An antibody Fv against an ArsR family regulator

The target is an ArsR family transcriptional regulator from unclassified Candidatus Bathyarchaeota, possibly a single domain of the protein.

Target sequence: MRTPLHTAIVELLAKNPSGLTDVEIYEKLKEQYEELSFNQLMKILLKLEINGIVRVTRYQKDTLKVELLTE

Starting Fv, heavy and light variable domains: VH: EVQLVQSGAEVKKPGESLKISCKGSGYSFTDYWIGWVRQMPGKGLEWMGIILAKKSYIRYSPSFQGQVTISADKSITTAYLQWSSLKASDTAMYYCARTLTGASLADYALWGQGTLVTVSS VL: DIVMTQTPLSSPVTLGQPASISCRSSQSLDFEDEPAGLSWLQQRPGQPPRLLIYEASNRASGVPDRFSGSGAGTDFTLKISRVEAEDVGVYYCMQDNHDPATFGGGTKVEIK

This is the structural model for those sequences.
């Protein structure tokens, strides 16, 4: 059984402390999660933000920047 | 009371511009998506697009990309749908709807009353 | 775009009898152990739509328990265990797992 997607996202962001865009996260995760859709990723990223795990901000016109929140 | 209140019915001519509104009240406006849905007379529902005002982030259905503009004004908790040049085929009922949570993209738990737009010469 | 196909188009039902509405997506809505992004809406005559079911099987607040949703993959069902007069209207399924979000064509429930 592969890593749960939310765990894979957190691990990816931990390795990239300056953050990644939603497009960059999608492309990196698609290799392991071939069936992943962009909407599914967006829903999970927003859930992580609601739970205080990440910060999601507008990066450019149609992309979002995602950063892991650390204490 | 948690609600979405839309602007009143409009009767317009082809070529005119129009901006209709959807005011949210009784909840944290910027924490939820507002979507726009078209219903042509006697037809089903069509998803037009969605906005999250907190992030100034907008997504359009490809069918409506370039045809309408979705926007919001956080200071008055209002979302907008706008045409620069109306066509007769824009005659329809237009609904705004709010998602169930900030992480839902189309689970619309709260609906406005609708704005009827009639475009005729 | 994901096509959502609803059957039947019209469902005349005797009061007190069950109704069953089917929705099929052109691609699977399964992903890991995440809930399917499949909703059911009710639109009574002259009214805006109302959320009945979200994530395939969860009833929205205030929705009577005679409404239930089920399904996975490409096949989803809305059931009304005992149709009442107030249940007359058009029912839509909708998915948000794939961009853009799309509605089914609708199923009209009416009393015969």
């Amino acid at each position: 059984m592969r890593t749960p997607l939310h765990t894979a996202i957190v691990e990816l962001l931990a390795k990239n402390p300056s953050g990644l865009t939603d497009v960059e996260i999608y492309e990196k995760l698609k290799e392991q999660y071939e069936e992943l859709s962009f909407n599914q990723l967006m829903k999970i990223l927003l859930k992580l933000e609601i739970n205080g795990i990440v910060r999601v901000t507008r990066y450019q016109k149609d992309t979002l920047k995602v950063e892991l929140l650390t204490e | 009371e948690v609600q979405l209140v839309q602007s009143g019915a409009e009767v317009k001519k082809p070529g005119e511009s129009l901006k209709i509104s959807c005011k949210g009240s009784g909840y944290s406006f910027t924490d939820y998506w507002i979507g726009w849905v078209r219903q042509m007379p006697g037809k089903g529902l069509e998803w037009m697009g969605i906005i999250l005002a907190k992030k100034s982030y907008i997504r359009y259905s490809p069918s409506f990309q370039g045809q309408v503009t979705i926007s919001a004004d956080k200071s008055i908790t209002t979302a907008y749908l706008q045409w620069s040049s109306l066509k007769a085929s824009d005659t329809a009922m237009y609904y705004c709807a709010r998602t169930l949570t900030g992480a839902s993209l189309a689970d619309y738990a709260l609906w406005g009353q609708g704005t009827l737009v009639t475009v005729s010469s | 775009d994901i096509v959502m196909t609803q059957t039947p188009l019209s469902s005349p039902v005797t009061l007190g009898q069950p109704a069953s509405i089917s929705c099929r997506s052109s691609q699977s809505l399964d992903f890991e152990d995440e809930p399917a992004g499949l909703s059911w809406l009710q639109q009574r005559p002259g009214q805006p739509p109302r959320l009945l079911i979200y994530e395939a099987s969860n009833r929205a607040s205030g929705v009577p328990d005679r409404f239930s949703g089920s399904g996975a993959g490409t096949d989803f069902t809305l059931k009304i265990s005992r149709v009442e007069a107030e249940d007359v209207g058009v029912y839509y399924c909708m998915q948000d797992n794939h961009d853009p979000a799309t509605f089914g064509g609708g199923t009209k429930v009416e009393i015969k």

The site centres on a target helix running from Phe38 to Ile50, which presents polar Asn39 and Gln40, positive Lys43 and Lys47, and hydrophobic Met42 and Leu46. The target's N-terminal segment, the loop before the helix and strand residues such as Val56 and Leu64 flank it. Numbering is sequential along each chain and follows no antibody scheme. All structures and binding effects described here are computed predictions, with no laboratory measurement behind them. The starting Fv is the first lead.

1. The edit is heavy Ala103 to Trp, in CDR-H3, where the alanine rests against target Leu46 and Lys47. The variant is a poorer predicted binder than the start. It has no reliably modelled pose, so its contacts are unknown, but an indole may be too bulky for a spot that accommodates a methyl group.

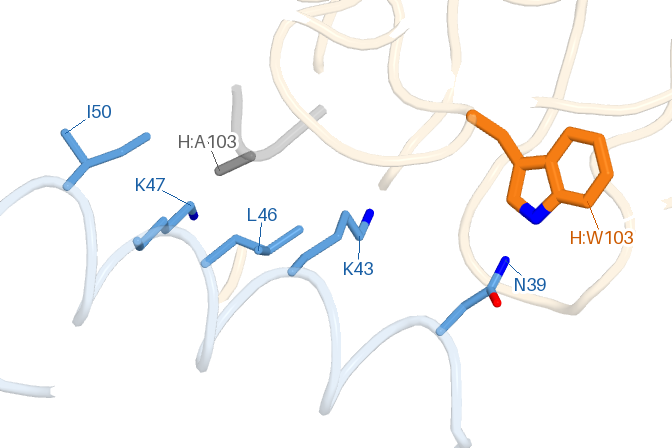
Heavy Ala103 to Trp, laid onto the earlier design's pose near target Leu46, Lys47 and Ile50, with the old side chain gray, the new one orange and target residues blue. Dashes in these pictures mark polar contacts in a single prediction; the text counts only contacts that most of the models share.

2. This variant combines light Phe31 to Val and light Asn97 to Leu. Phe31, in CDR-L1, lies against target Leu5, Tyr33, Glu35, Leu36 and Gln40, while Asn97, in CDR-L3, has a backbone hydrogen bond to target Ser37 and a hydrogen bond to Lys43. The result is a far poorer predicted binder. The complex cannot be placed with confidence. Losing either the broad aromatic surface or the polar amide could be responsible.

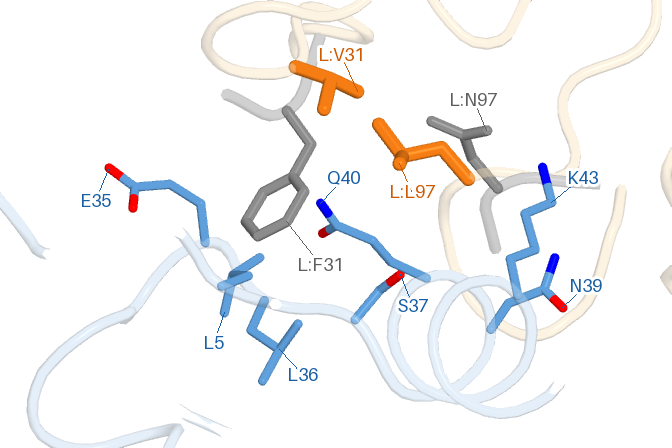
Light Phe31 to Val and light Asn97 to Leu, with target Leu5, Leu36, Ser37, Gln40 and Lys43.

3. Heavy Trp33 to Leu replaces a CDR-H1 ring that touches target Leu46. This is a better predicted binder and becomes the current lead. The leucine has no consistent target contact, and light Asn97 loses its hydrogen bond to target Lys43. The contacts do not explain the gain.

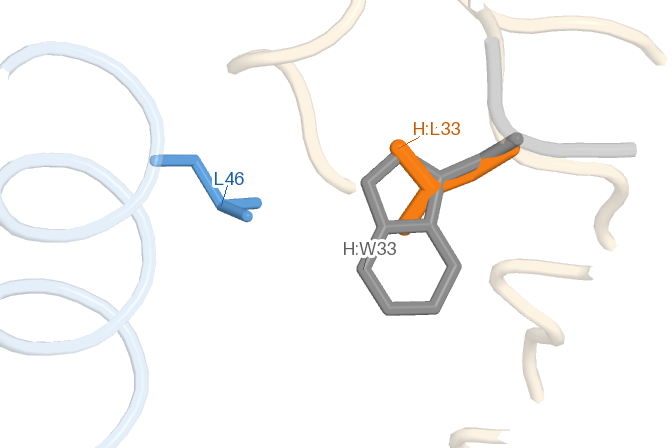
Heavy Trp33 to Leu beside target Leu46.

4. Heavy Arg59 to Trp comes with light Asn97 to Tyr. In the current lead, the CDR-H2 arginine leans on target Phe38, and the asparagine has its backbone hydrogen bond to target Ser37. Together the edits give a much poorer predicted binder. No dependable pose emerges. The large rings may crowd the start of the target helix, though neither edit can be blamed alone.

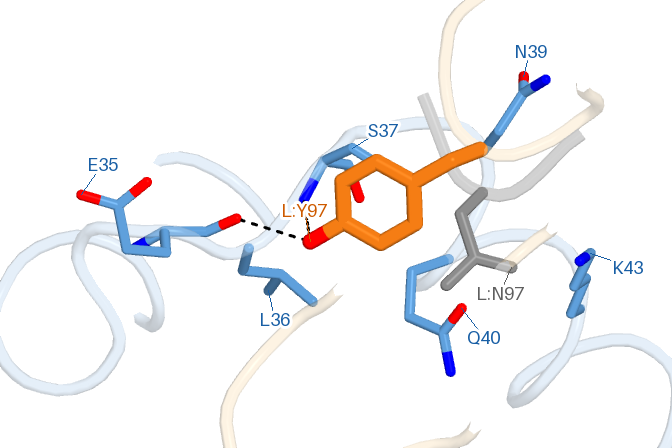
Light Asn97 to Tyr near target Ser37, Asn39, Gln40 and Lys43.

5. The edit is light Asn97 to Asp, at a residue whose contact is the backbone hydrogen bond to target Ser37. The variant is a better predicted binder and takes over as the current lead. Aspartate keeps that bond, settles against target Gln40 and forms a salt bridge with Lys43. Target Asn39 also gains a hydrogen bond from heavy Arg59 and a backbone one from light His98. The likely advantage is a charge complementary to the lysine, added with almost no change in shape.

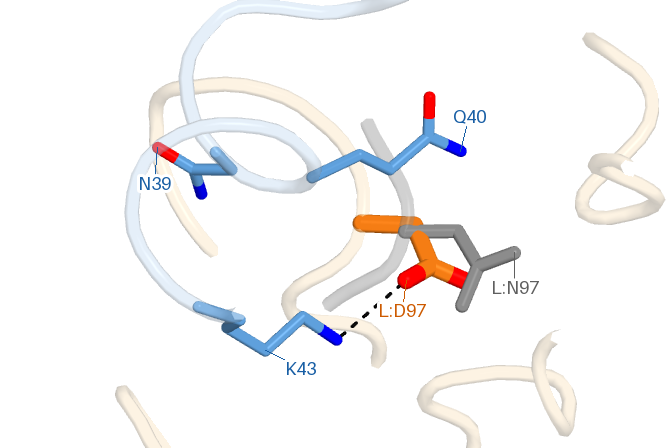
Light Asn97 to Asp with target Asn39, Gln40 and Lys43.

6. Light Asp30 to Gly, in CDR-L1, is paired with light Ala56 to Gly, in CDR-L2. Neither old residue touches the target steadily. The pair makes a better predicted binder, and both edits join the current lead. Light Gly30 forms a backbone hydrogen bond to target Gln40, while light Gly56 still has no steady contact. Light Phe31 gains contact with target Tyr33, and light Glu32 meets target Pro4 and hydrogen-bonds to the Leu5 backbone. Glycine's flexibility may let CDR-L1 fit more closely, but the two edits are not tested separately.

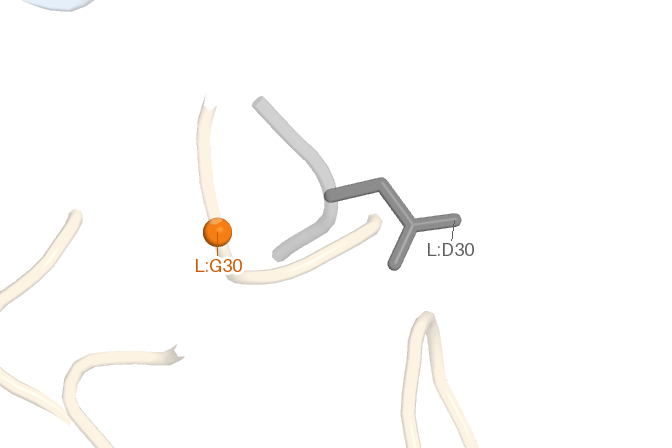
Light Asp30 to Gly, with no target residue near enough to draw.

7. Heavy Gly102 to Arg accompanies light Asp97 to Glu. The CDR-H3 glycine only grazes target Leu46 and Ile50, and the aspartate engages target Ser37, Gln40 and Lys43. This variant is a far poorer predicted binder. Arginine reaches target Ile50, and glutamate retains the aspartate's contacts while adding a hydrogen bond to target Gln40. However, light Gly30 loses its bond to that glutamine, and light Asp96 no longer packs against target Lys43. Either longer side chain might shift the surrounding fit.

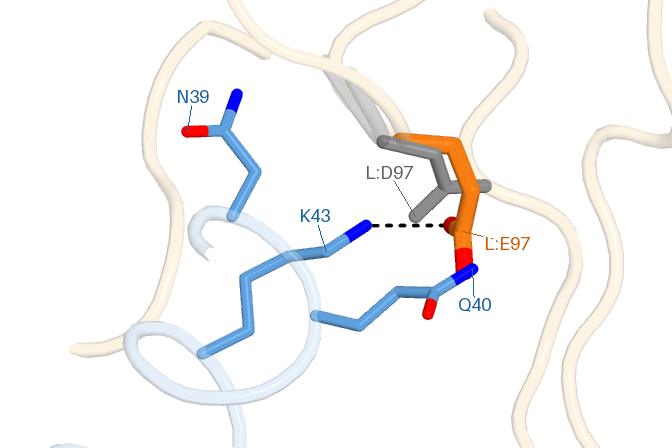
Light Asp97 to Glu beside target Asn39, Gln40 and Lys43.

8. Heavy Ala103 to Glu alters the small residue lying against target Leu46 and Lys47. A much poorer predicted binder results. Glutamate touches both and adds target Ile50, but forms no salt bridge with the lysine. Light Glu32 loses its packing against target Pro4 and Leu5, as does light Glu34 against target Ile44. A larger, charged group on this partly hydrophobic patch probably displaces the Fv enough to disturb the light chain.

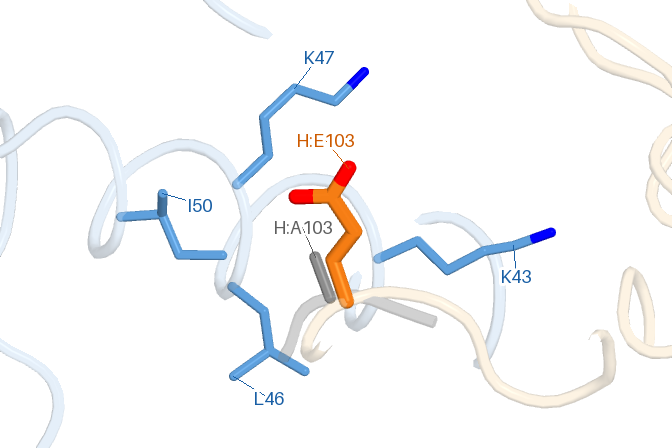
Heavy Ala103 to Glu among target Lys43, Leu46, Lys47 and Ile50.

9. Light Phe31 to Leu replaces the ring that spans target Leu5, Tyr33, Glu35, Leu36 and Gln40. The variant is a comparable predicted binder, and the current lead stays. Leucine retains only the Gln40 contact. Light Gly30 loses its bond to target Gln40, and light Glu32 loses its contact with target Pro4 and its bond to Leu5. Why these losses cost so little is unclear from the contacts.

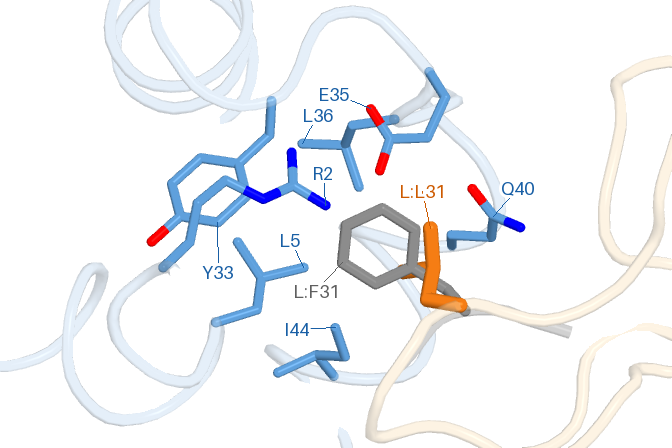
Light Phe31 to Leu with target Leu5, Tyr33, Glu35, Leu36 and Gln40.

10. The edits are heavy Leu105 to Ser and light Asp97 to Leu. The CDR-H3 leucine nestles against target Asn39, Met42 and Lys43, while the aspartate contacts target Ser37 and Gln40 and pairs with Lys43. The combination is a far poorer predicted binder. Its pose is uncertain. Removing both a hydrophobic contact and a salt bridge around the same lysine is a plausible cause, with each share unknown.

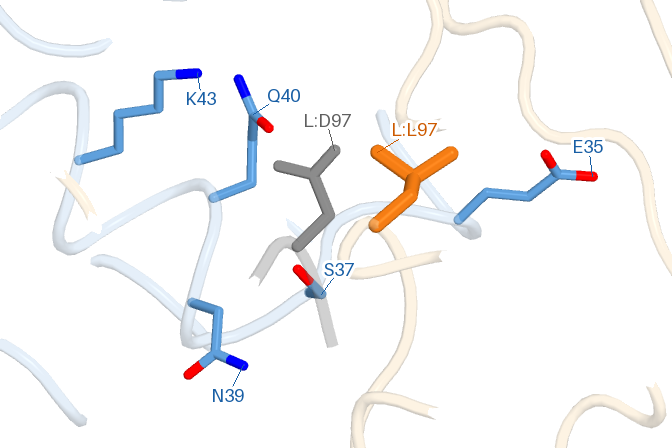
Light Asp97 to Leu near target Ser37, Asn39, Gln40 and Lys43.

11. Heavy Leu105 to His changes only the residue set against target Asn39, Met42 and Lys43. It gives a poorer predicted binder. Histidine merely brushes those residues and target Leu46. Heavy Lys55 also loses contact with target Leu64, and light His98 loses its backbone bond to target Asn39. A flat, polar ring probably fits this surface less snugly than branched, nonpolar leucine.

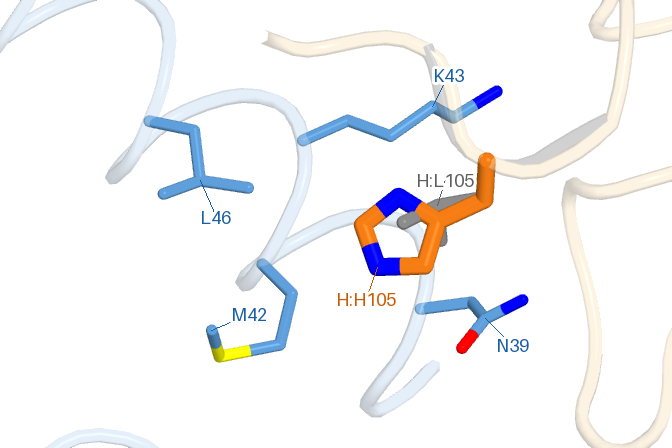
Heavy Leu105 to His with target Asn39, Met42, Lys43 and Leu46.

12. Heavy Leu105 to Asp puts an acid where leucine meets target Asn39, Met42 and Lys43. Compared with the current lead, this is a far poorer predicted binder. Aspartate makes no lasting target contact. Heavy Lys55 and Leu100 pick up target Thr57 and Lys43 respectively, but heavy Ala103 leaves target Leu46 and Lys47, and light Gly30 loses its bond to target Gln40. The position appears to need nonpolar packing despite the nearby lysine, perhaps because burying a carboxylate is costly.

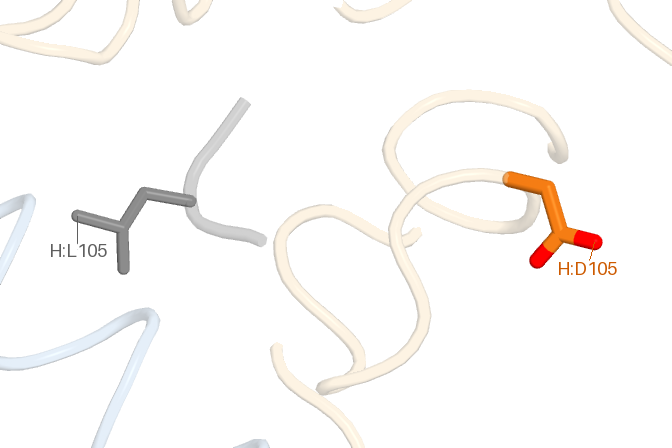
Heavy Leu105 to Asp, with the old binder laid onto the new pose and no target residue near enough to draw.

13. Heavy Gly102 to Ile is combined with heavy Ala103 to Asp. The glycine skims target Leu46 and Ile50, and the alanine sits against target Leu46 and Lys47. The variant is a poorer predicted binder. Both new residues touch target Ile50, and aspartate keeps the alanine's contacts, but light Asp96 loses its packing against target Lys43. Again an acid at heavy 103 finds no salt bridge, although added bulk at either position could be the cause.

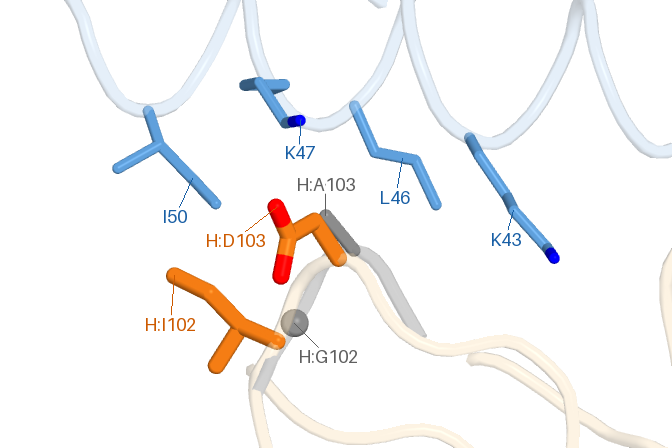
Heavy Gly102 to Ile and heavy Ala103 to Asp, with target Lys43, Leu46, Lys47 and Ile50.

14. This variant carries heavy Ser56 to Gly and heavy Gly102 to Asp. The CDR-H2 serine contacts target Arg58, and the glycine lies just within reach of target Leu46 and Ile50. The outcome is a poorer predicted binder. Heavy Gly56 only grazes target Arg58 and Lys61, while heavy Asp102 meets target Ile50. The thinner contact, the charge beside a hydrophobic residue, or both may account for it.

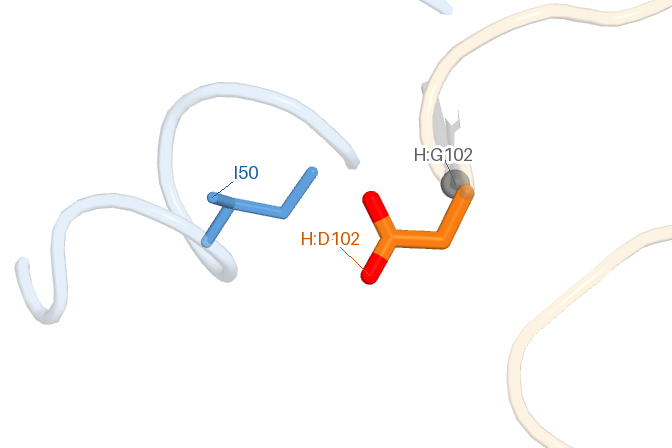
Heavy Gly102 to Asp beside target Ile50.

15. Heavy Tyr57 to Gly removes a CDR-H2 ring that rests on target Leu64. Without it the Fv is a poorer predicted binder. Glycine scarcely reaches that leucine, heavy Lys55 loses its hydrogen bond to the target Val56 backbone, and light Glu32 loses packing against target Pro4 and Leu5. The ring may help hold the whole Fv in position.

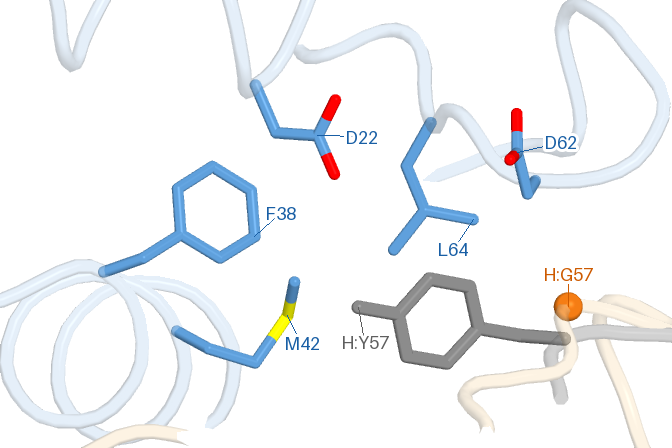
Heavy Tyr57 to Gly near target Phe38, Met42, Asp62 and Leu64.

16. Light Asp97 to Glu is paired with light Asp99 to Ser, both in CDR-L3. The first aspartate engages target Ser37, Gln40 and Lys43, and the second lightly touches target Asn39. This is a much poorer predicted binder. Serine remains marginal, and glutamate again keeps the old contacts and hydrogen-bonds to target Gln40 as light Gly30 loses its own bond there. The same exchange in variant 7 casts suspicion on glutamate's extra length, though neither variant isolates it.

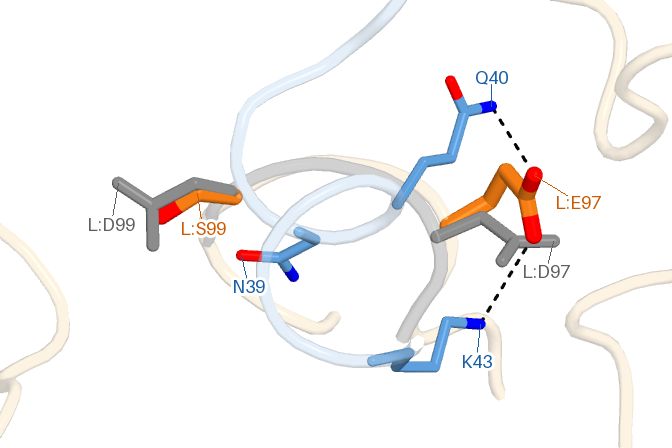
Light Asp97 to Glu and light Asp99 to Ser, with target Asn39, Gln40 and Lys43.

17. Heavy Leu105 to Arg introduces a positive charge at the contact with target Asn39, Met42 and Lys43. The edit yields a far poorer predicted binder. No trustworthy pose is found. Arginine is probably too long and polar for this spot, and target Lys43 may repel it.

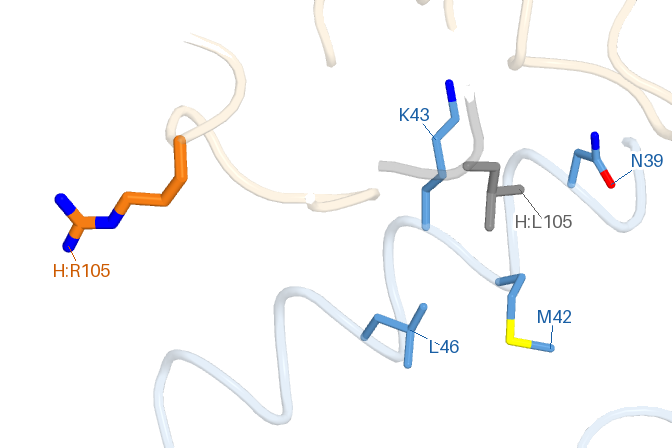
Heavy Leu105 to Arg, laid onto the earlier design's pose, with target Asn39, Met42, Lys43 and Leu46.

The best design overall is variant 6, carrying heavy Trp33 to Leu and light Asp30 to Gly, Ala56 to Gly and Asn97 to Asp. It is a far better predicted binder than the start, with a confidently modelled interface.

Final sequence: VH: EVQLVQSGAEVKKPGESLKISCKGSGYSFTDYLIGWVRQMPGKGLEWMGIILAKKSYIRYSPSFQGQVTISADKSITTAYLQWSSLKASDTAMYYCARTLTGASLADYALWGQGTLVTVSS VL: DIVMTQTPLSSPVTLGQPASISCRSSQSLGFEDEPAGLSWLQQRPGQPPRLLIYEGSNRASGVPDRFSGSGAGTDFTLKISRVEAEDVGVYYCMQDDHDPATFGGGTKVEIK

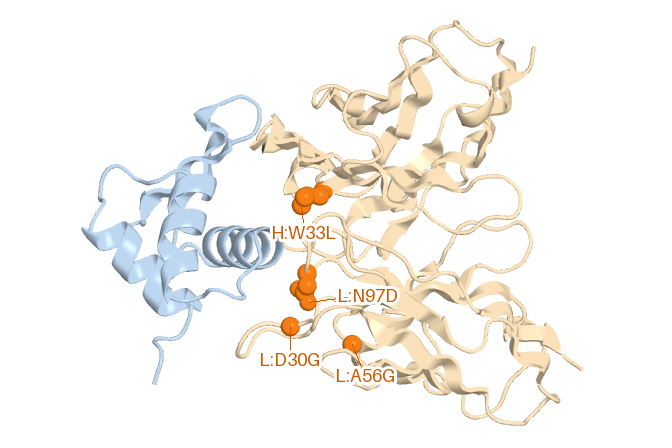
The whole final complex, with the target pale blue, the binder pale orange and side chains that differ from the start as orange spheres.

The predictions favor compact, nonpolar CDR-H3 contacts on the target helix: leucine at heavy 105 against target Met42 and Lys43, and alanine at heavy 103 against target Leu46 and Lys47. Polar or charged replacements at heavy 105 and larger ones at heavy 103 are best avoided. Glycine seems preferable at heavy 102, though only paired edits test it. In CDR-H2, heavy Tyr57 is worth keeping against target Leu64, beside heavy Lys55 and its salt bridge to target Glu49.

The favored acidic contacts come from the light chain, where Asp96 and Asp97 pair with target Lys43, Glu34 with target Lys47, and Glu32 with target Arg2. Short aspartate is the best supported choice at light 97. Light Gly30 adds a backbone bond to target Gln40, and light 31 accepts phenylalanine or leucine. Extra local contacts do not ensure a better predicted binder, especially when they come at the expense of this light chain network.